The target, a RidA family protein from Hyphomicrobiales: MNIQRINTRNLPHRGDSVTWNGCVHLSGIMPSDETVSIAEQTADVLREIEAQLANAGTSKAALISATVWLADLDRDFEGFNAVWRGWVDRDNLPARACVQAKLHGKGLLEIAAIAATPPV

The starting nanobody, numbered sequentially rather than by an antibody scheme: QVQLQESGGGLVQPGGSLRLSCAASGSPVSIYSMGWYRQPPGKQREWVATIFDSGTIIYADSVKGRFAISRDNAKNTVYLQMNDLKPEDTAVYYCNAYLNFESSWGQGTQVTVSS

Structure prediction before any mutation:
């Protein structure tokens, strides 16, 4: 069984990503600064998603799915979505769910993503 | 460890243009997500623009259409072209390099938009 695990943050309870059966599963990514606007928190999360995909040998062009949790969906959907639309690979759109949830801490969003590994 | 040095700030009249430079040393800019942030007088620092290592670019709504971020890997430098400047663009502008949950910051360059 070939499971590849990346944990550069050295967290005791979860890794950065787990790769198995051609799929890269990212842990949920939260903003590093919870005090800034939804637009800035989204940009922060997206740059970390790109970094973690690259560390796992893939890219946003291979995204399969993204689950987006917003702390306040009615308030923040449009601000989140405006930044997302500027970032996403429009030729390779992932399946996406964007829903409200109570998040750990005071951040406005969290995103978990799954990507394919590219062929060798 | 990447070190960042901003330059190109100054005093400009409304409607004018400036080009900011962020020169990097110690590591190539191409491996980072590079960004510009600004801190207006008496306010919290705010995000302006990001150029991802993939080349994708995103902007804050307040500058979209007026500012352009770019990267020159051969010169190890990131730029912010600022056009149609307004008094609300007055701030200290900071360059940021981001990799693996860590940010590196420059010391900032002052931009003042005043008639």
């Amino acid at each position: 069984m070939n499971i590849q695990r990346i944990n550069t943050r050295n967290l005791p309870h979860r890794g950065d990503s787990v790769t198995w059966n051609g799929c890269v599963h990212l842990s949920g990514i939260m903003p590093s600064d919870e005090t800034v606007s939804i637009a800035e928190q989204t940009a922060d999360v997206l740059r970390e998603i790109e970094a973690q995909l690259a560390n796992a040998g893939t890219s946003k062009a291979a995204l399969i799915s993204a689950t987006v949790w917003l702390a306040d969906l009615d308030r923040d959907f449009e601000g989140f979505n405006a930044v997302w639309r500027g970032w996403v690979d429009r030729d390779n759109l992932p399946a996406r769910a964007c829903v409200q949830a109570k998040l750990h801490g005071k951040g406005l969003l969290e995103i978990a993503a799954i990507a394919a590994t590219p062929p060798v | 460890q990447v070190q960042l040095q901003e330059s190109g700030g100054g005093l400009v009249q409304p409607g004018g243009s400036l080009r900011l430079s962020c020169a990097a040393s110690g590591s190539p800019v191409s491996i980072y997500s590079m960004g510009w942030y600004r801190q207006p007088p008496g306010k919290q620092r705010e995000w302006v623009a990001t150029i991802f290592d993939s080349g994708t670019i995103i902007y804050a709504d307040s500058v979209k259409g007026r500012f352009a971020i770019s990267r020159d890997n051969a010169k190890n430098t990131v730029y912010l072209q600022m056009n149609d400047l307004k008094p609300e663009d007055t701030a200290v502008y900071y360059c940021n390099a981001y990799l693996n949950f860590e940010s590196s910051w420059g010391q900032g360059t002052q931009v003042t938009v005043s008639s």

The site is mostly helical: the target's stretch from A39 to N55, a second patch around G86 and W87, and loop residues such as R9 and K60. The target's R47 sits in the middle, hydrogen bonded to the binder's Y37 and N96 and packed against its S33, F52 and Y98. CDR2 covers the target's E50 and W87, CDR3 lies along E48 and Q52, and the binder's framework W47 rests on A39, E40 and A43. All structures and changes in binding here are computed, and none is measured.

## S33V/F52K/S54A/I58M

Judged against the starting design, this variant's predicted hold on the target is much looser. It has no reliable pose, so we can only reason from the old contacts. The binder's F52 packs on the target's L46, R47, E50 and W87, and lysine would replace that ring with a positive charge near R47. S54A also removes a hydrogen bond to E50. Either could contribute.

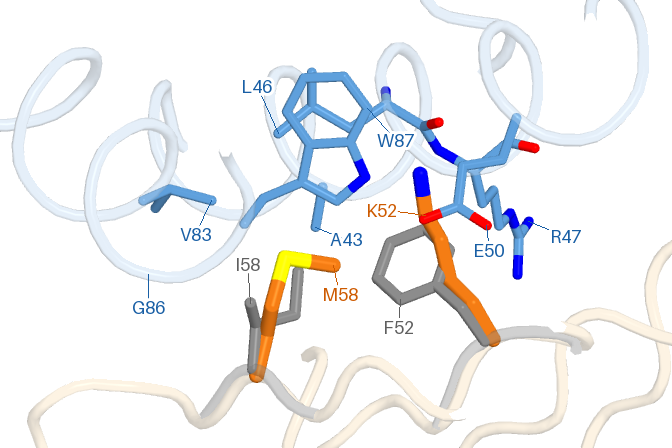
F52K and I58M overlaid on the earlier pose near L46, R47 and W87, with old side chains gray, new ones orange and target residues blue. Only one of the repeated predictions is pictured each time, with dashes for its possible hydrogen bonds; the description keeps to bonds found in a majority of the models.

## S33G/D53R/I57L/I58Y

Modelling these substitutions suggests far poorer binding, with no settled placement. D53R ought to relieve repulsion from the target's E50, but glycine removes a side chain that touches R47, and tyrosine may crowd the space I58 fills against A43, G86 and W87.

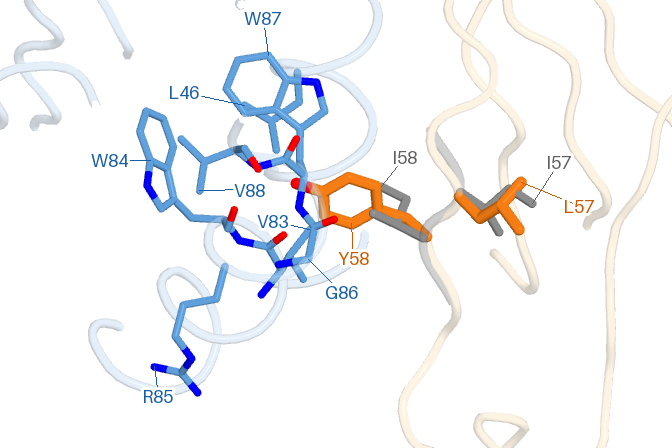
I58Y and I57L overlaid on the earlier pose near the target's V83, G86 and W87.

## I31R/D53A/E102Q/S103P

If we introduce this set, we expect much looser binding. The binder's I31 and E102 have no lasting target contact, S103 only grazes R47, and D53A removes a charge near the target's E50. These contacts do not explain the result, and the new pose is too uncertain to help.

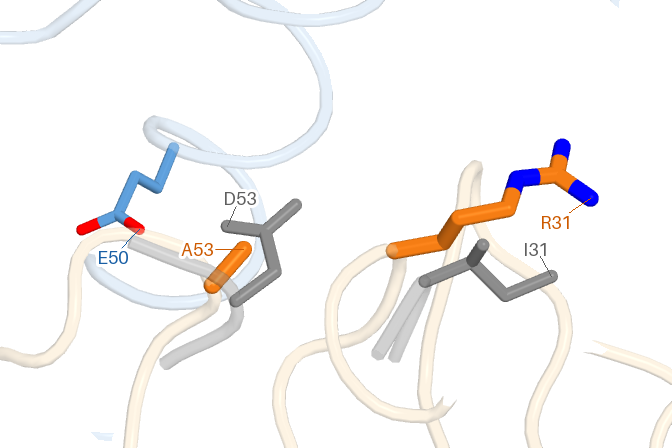
D53A and I31R, shown with the target's E50.

## S33G/Y98W/F101L

This combination is predicted to be far worse than the start and finds no dependable pose. The binder's Y98 packs on the target's R47 and hydrogen bonds to E48, whereas tryptophan is bulkier and lacks the hydroxyl. Leucine offers less surface than F101 does to R9, E48 and Q52. We cannot apportion the loss.

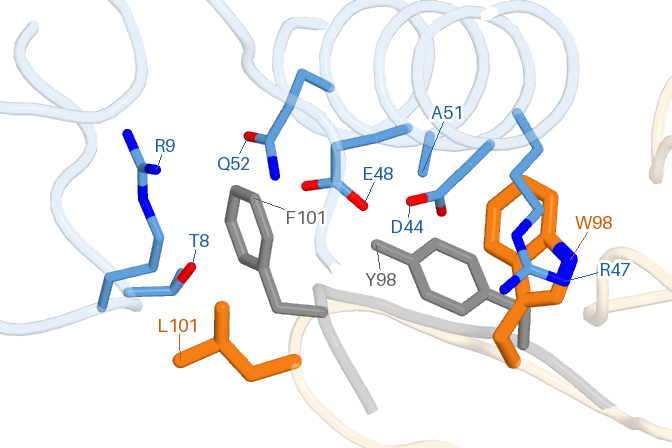
F101L and Y98W overlaid on the earlier pose near the target's R9, R47 and E48.

## S33T

Set beside the start, S33T has a much firmer predicted grip, and it becomes the current lead. Threonine in this CDR1 position packs on the target's R47 as serine did, and its extra methyl may fill the space more snugly. Elsewhere, the binder's F101 gains packing on A51, while Y98 loses its hydrogen bond to E48. These modest shifts only partly explain so large a gain.

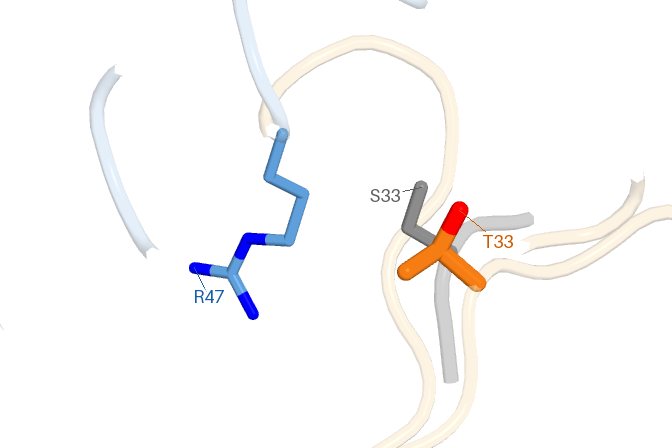
S33T beside the target's R47.

## I58Y/Y98F/F101Y/S103N

The calculation suggests that this variant binds far more poorly than the current lead, and leaves its position unresolved. Y98F keeps the ring that lies on the target's R47. The two new tyrosines, however, bring hydroxyls and extra bulk to packed surfaces, near G86 and W87 for position 58 and near A51 for position 101, which may be hard to accommodate.

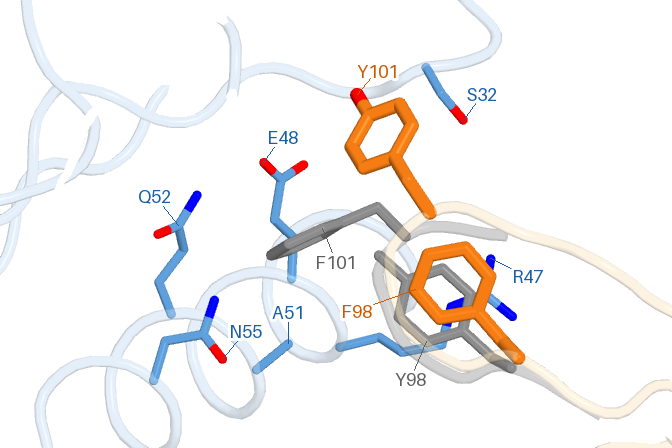
F101Y and Y98F overlaid on the earlier pose near the target's R47, E48 and A51.

## I57T/I58V/F101Y

With these three substitutions, we expect binding to loosen greatly. No convincing pose emerges. The binder's I57 only brushes the target's G86, I58V trims a carbon from the CDR2 packing, and F101Y adds a hydroxyl near E48, A51 and Q52. Such conservative changes offer no clear explanation.

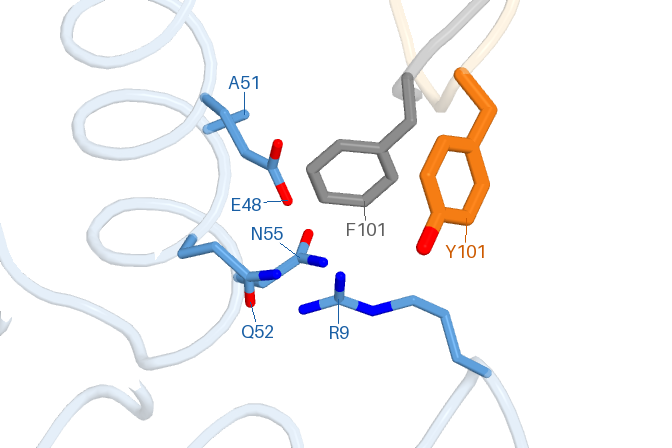
F101Y overlaid on the earlier pose near the target's E48, A51 and Q52.

## T56S

T56S comes out roughly level with the current lead in predicted binding and is not kept. Serine preserves the hydrogen bond to the target's K60 and trades packing on W87 for a hydrogen bond to that residue's backbone. The binder's I58 also picks up V83. The gains and the loss plausibly cancel.

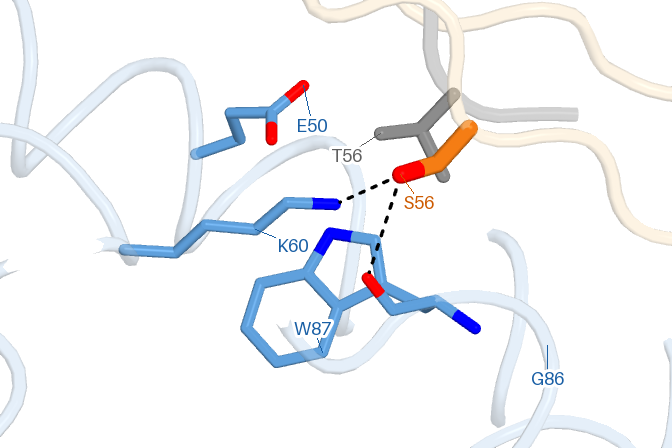
T56S with the target's K60, G86 and W87.

## T56D/I57T/F101T

Against the current lead, this variant's modelled hold is much weaker, and its pose is uncertain. Aspartate could pair with the target's K60, but it would also sit near the acidic E50. Threonine at 101 gives up the ring covering E48, A51 and Q52. Both are plausible costs.

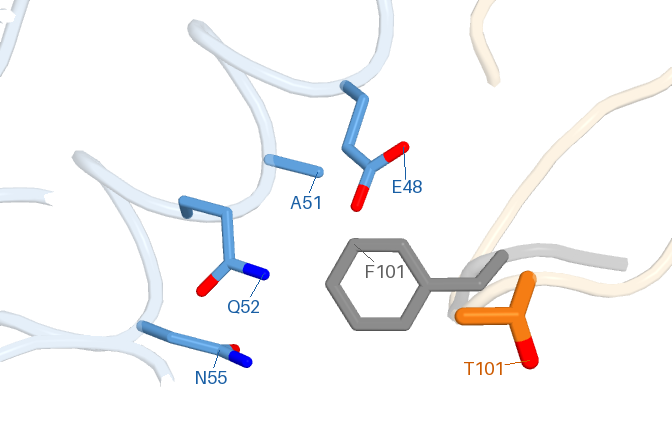
F101T overlaid on the earlier pose near the target's E48, A51 and Q52.

## T56S/I58V/F101R/S103D

Modelling this set points to far poorer binding, without a trustworthy pose. T56S was neutral alone on this lead, which suggests the other substitutions or their combination. Valine shortens the side chain facing the target's G86 and W87, while arginine and aspartate add charges to CDR3 near E48 and R47.

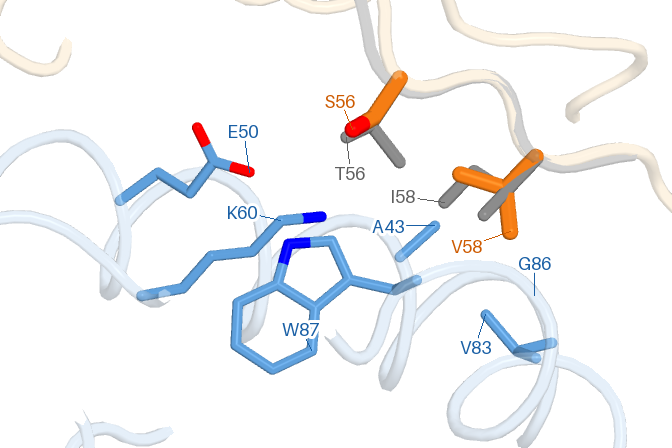
I58V and T56S overlaid on the earlier pose near the target's K60, G86 and W87.

## I57V/F101R/E102Q

If we make these changes, the prediction is tighter binding, and the variant becomes the current lead. Where F101 packed on the target's E48, A51 and Q52, arginine forms salt bridges with D16 and E48, hydrogen bonds to T8 and packs on R9 despite their like charges. The binder's S54 and Y98 regain hydrogen bonds to E50 and E48.

V57 still just brushes G86, and Q102 makes no lasting contact. Charge pairing by R101 is the likeliest reason for the gain, but it is not isolated, and the previous variant also carried it. Its neighbours may matter, since this variant removes a negative charge from CDR3 where that one added one.

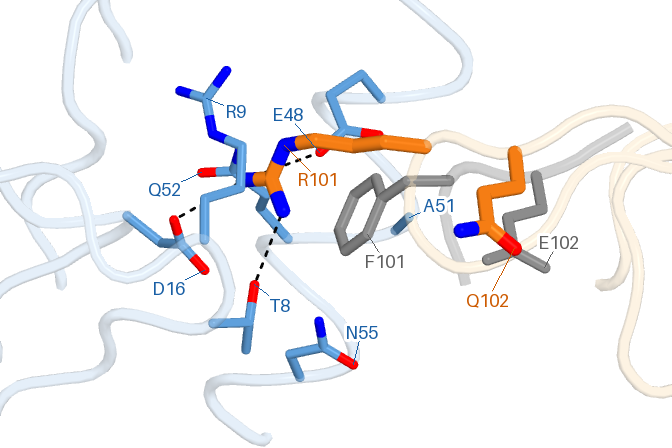
F101R and E102Q with the target's T8, R9, D16 and E48.

## F52W/I58L/R101L

Predicted binding is far worse here than for the current lead, and the binder cannot be placed reliably. Leucine at 101 cannot make the salt bridges to the target's D16 and E48. F52W also enlarges a ring already packed among L46, R47, E50 and W87, and I58L moves a branch point beside it.

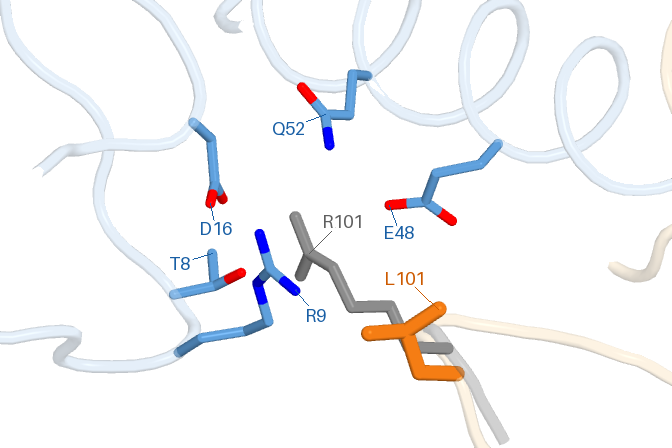
R101L overlaid on the earlier pose near the target's R9, D16 and E48.

## T56S in a new background

Compared with the current lead, T56S now has a looser predicted hold and is left out. Serine keeps the hydrogen bond to the target's K60 and loses the packing on W87, this time without gaining a backbone hydrogen bond. That missing compensation may be why a previously neutral substitution carries a cost.

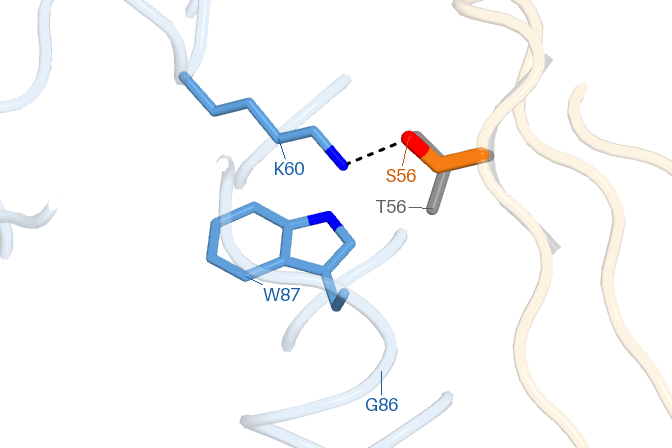
T56S beside the target's K60 and W87.

## T33S/T56S/I58V/L99F

The calculation suggests better binding for this variant, which takes over as the current lead. L99 had no lasting target contact, whereas phenylalanine packs on A51 and N55, a small residue and an amide that a flat ring can cover. The binder's S56 hydrogen bonds to K60 and the W87 backbone while also packing on W87. V58 rests on V83 and G86, leaving A43 and W87, and S54 adds hydrogen bonds to E50 and K60.

In exchange, S33 only grazes the target's R47, and the binder loses hydrogen bonds from Q44 to T35 and from R101 to T8, along with W47's packing on V83. The new ring and a closer CDR2 fit may outweigh these losses, though no single substitution can be credited.

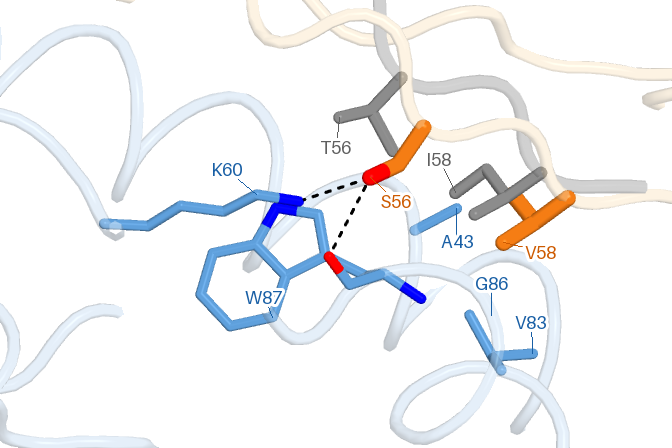
I58V and T56S with the target's K60, V83, G86 and W87.

## Y98D

If we introduce Y98D, we expect much looser binding. Aspartate does form a salt bridge with the target's R47, and the binder's R101 gains one with D44. But tyrosine's packing on R47 and E48 and its hydrogen bond to E48 disappear, as do the hydrogen bonds from the binder's Y37 and N96 to R47. The new charge pairs apparently cannot replace that network.

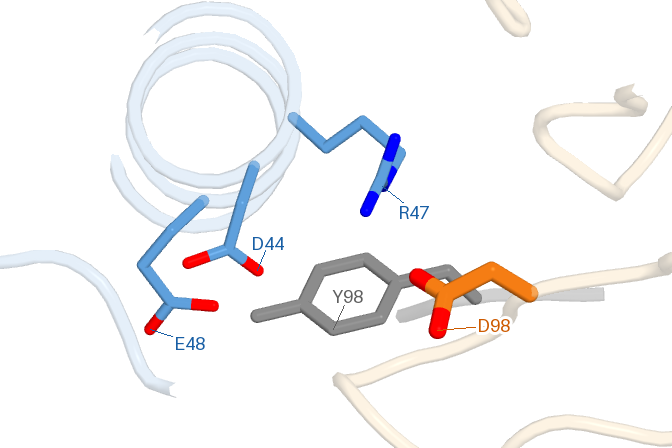
Y98D with the target's D44, R47 and E48.

## S33E

Relative to the current lead, S33E is predicted to be far worse, with no well-defined pose. Glutamate might seem a natural partner for the target's R47, but the binder's Y37, F52, N96 and Y98 already surround that arginine. A position that accepts serine or threonine probably lacks room for a long, charged side chain.

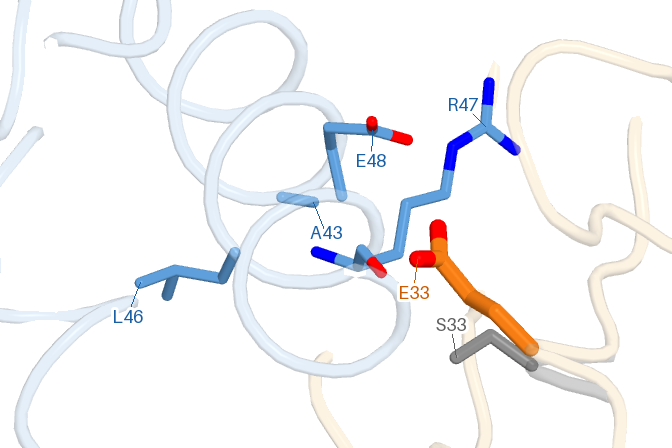
S33E overlaid on the earlier pose near the target's R47 and E48.

## S54M/S56N/V57Q/V58L

Judged against the current lead, this variant's computed grip is much weaker, and its placement is unreliable. All four CDR2 side chains grow. Methionine cannot reproduce the hydroxyl bonding of S54 at the target's E50 and K60, while asparagine and leucine may crowd W87 and G86.

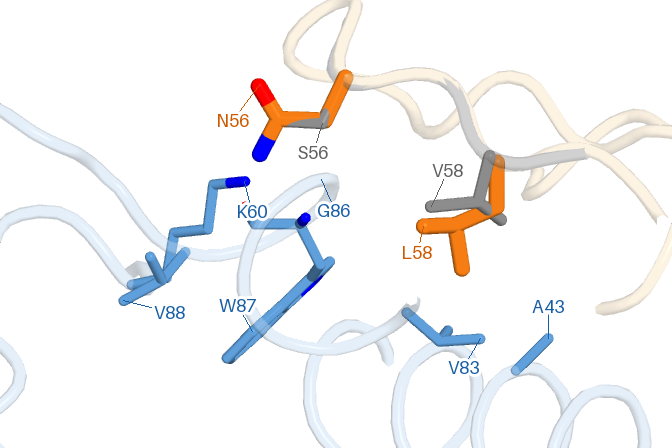
S56N and V58L overlaid on the earlier pose near the target's K60, G86 and W87.

## Y98W

Modelling Y98W alone suggests far poorer binding and yields no credible pose. Tryptophan is still aromatic, but it is wider than tyrosine and has no hydroxyl to offer the target's E48. Together with Y98D, this suggests that the surface over R47 and E48 suits tyrosine's particular shape.

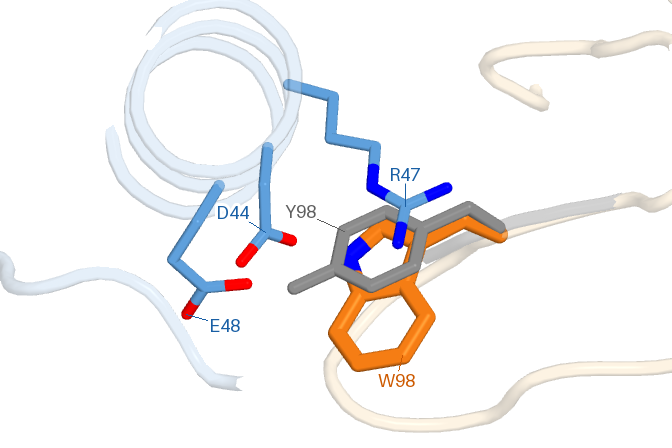
Y98W overlaid on the earlier pose near the target's D44, R47 and E48.

## What the predictions favor

The best design is the lead produced by T33S/T56S/I58V/L99F. It differs from the start by T56S/I57V/I58V/L99F/F101R/E102Q, with position 33 back at serine. Its predicted binding is far better than the start's, and its interface is modelled with confidence.

Its sequence: QVQLQESGGGLVQPGGSLRLSCAASGSPVSIYSMGWYRQPPGKQREWVATIFDSGSVVYADSVKGRFAISRDNAKNTVYLQMNDLKPEDTAVYYCNAYFNRQSSWGQGTQVTVSS

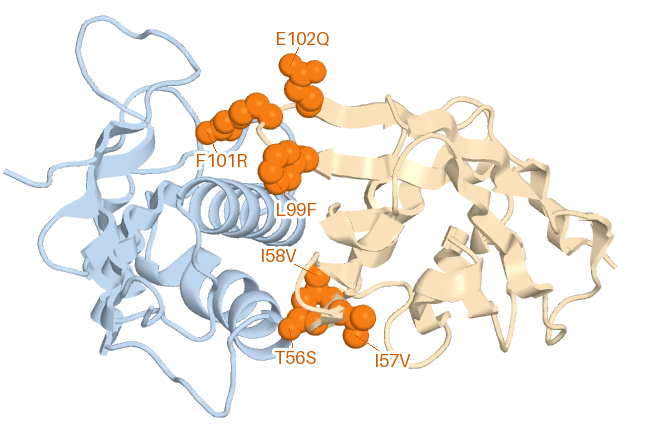
The final complex, with the target pale blue, the binder pale orange and side chains that differ from the start as orange spheres.

The predictions favor enclosing the target's R47 with neutral side chains: hydrogen bonds from the binder's Y37 and N96, rings at F52 and Y98, and a small serine or threonine at 33. The framework W47 covers the target's A39, E40 and A43 alongside.

In CDR2 they favor compact residues, with hydroxyls at 54 and 56 for the target's E50, K60 and W87, and valine or isoleucine at 58 against G86. In CDR3 they favor phenylalanine at 99 over A51 and N55, a polar N100 that hydrogen bonds to Q52, and arginine at 101, which in the final model pairs with E48 and reaches the M30 backbone.

The clearest things to avoid are acids at binder positions 33 and 98, and tryptophan at 98. Replacing F52 or enlarging CDR2 side chains also looks unfavorable, though only in combinations. T56S, I58V and F101R each appear in both improved and weakened variants, so their predicted value seems to depend on the residues around them.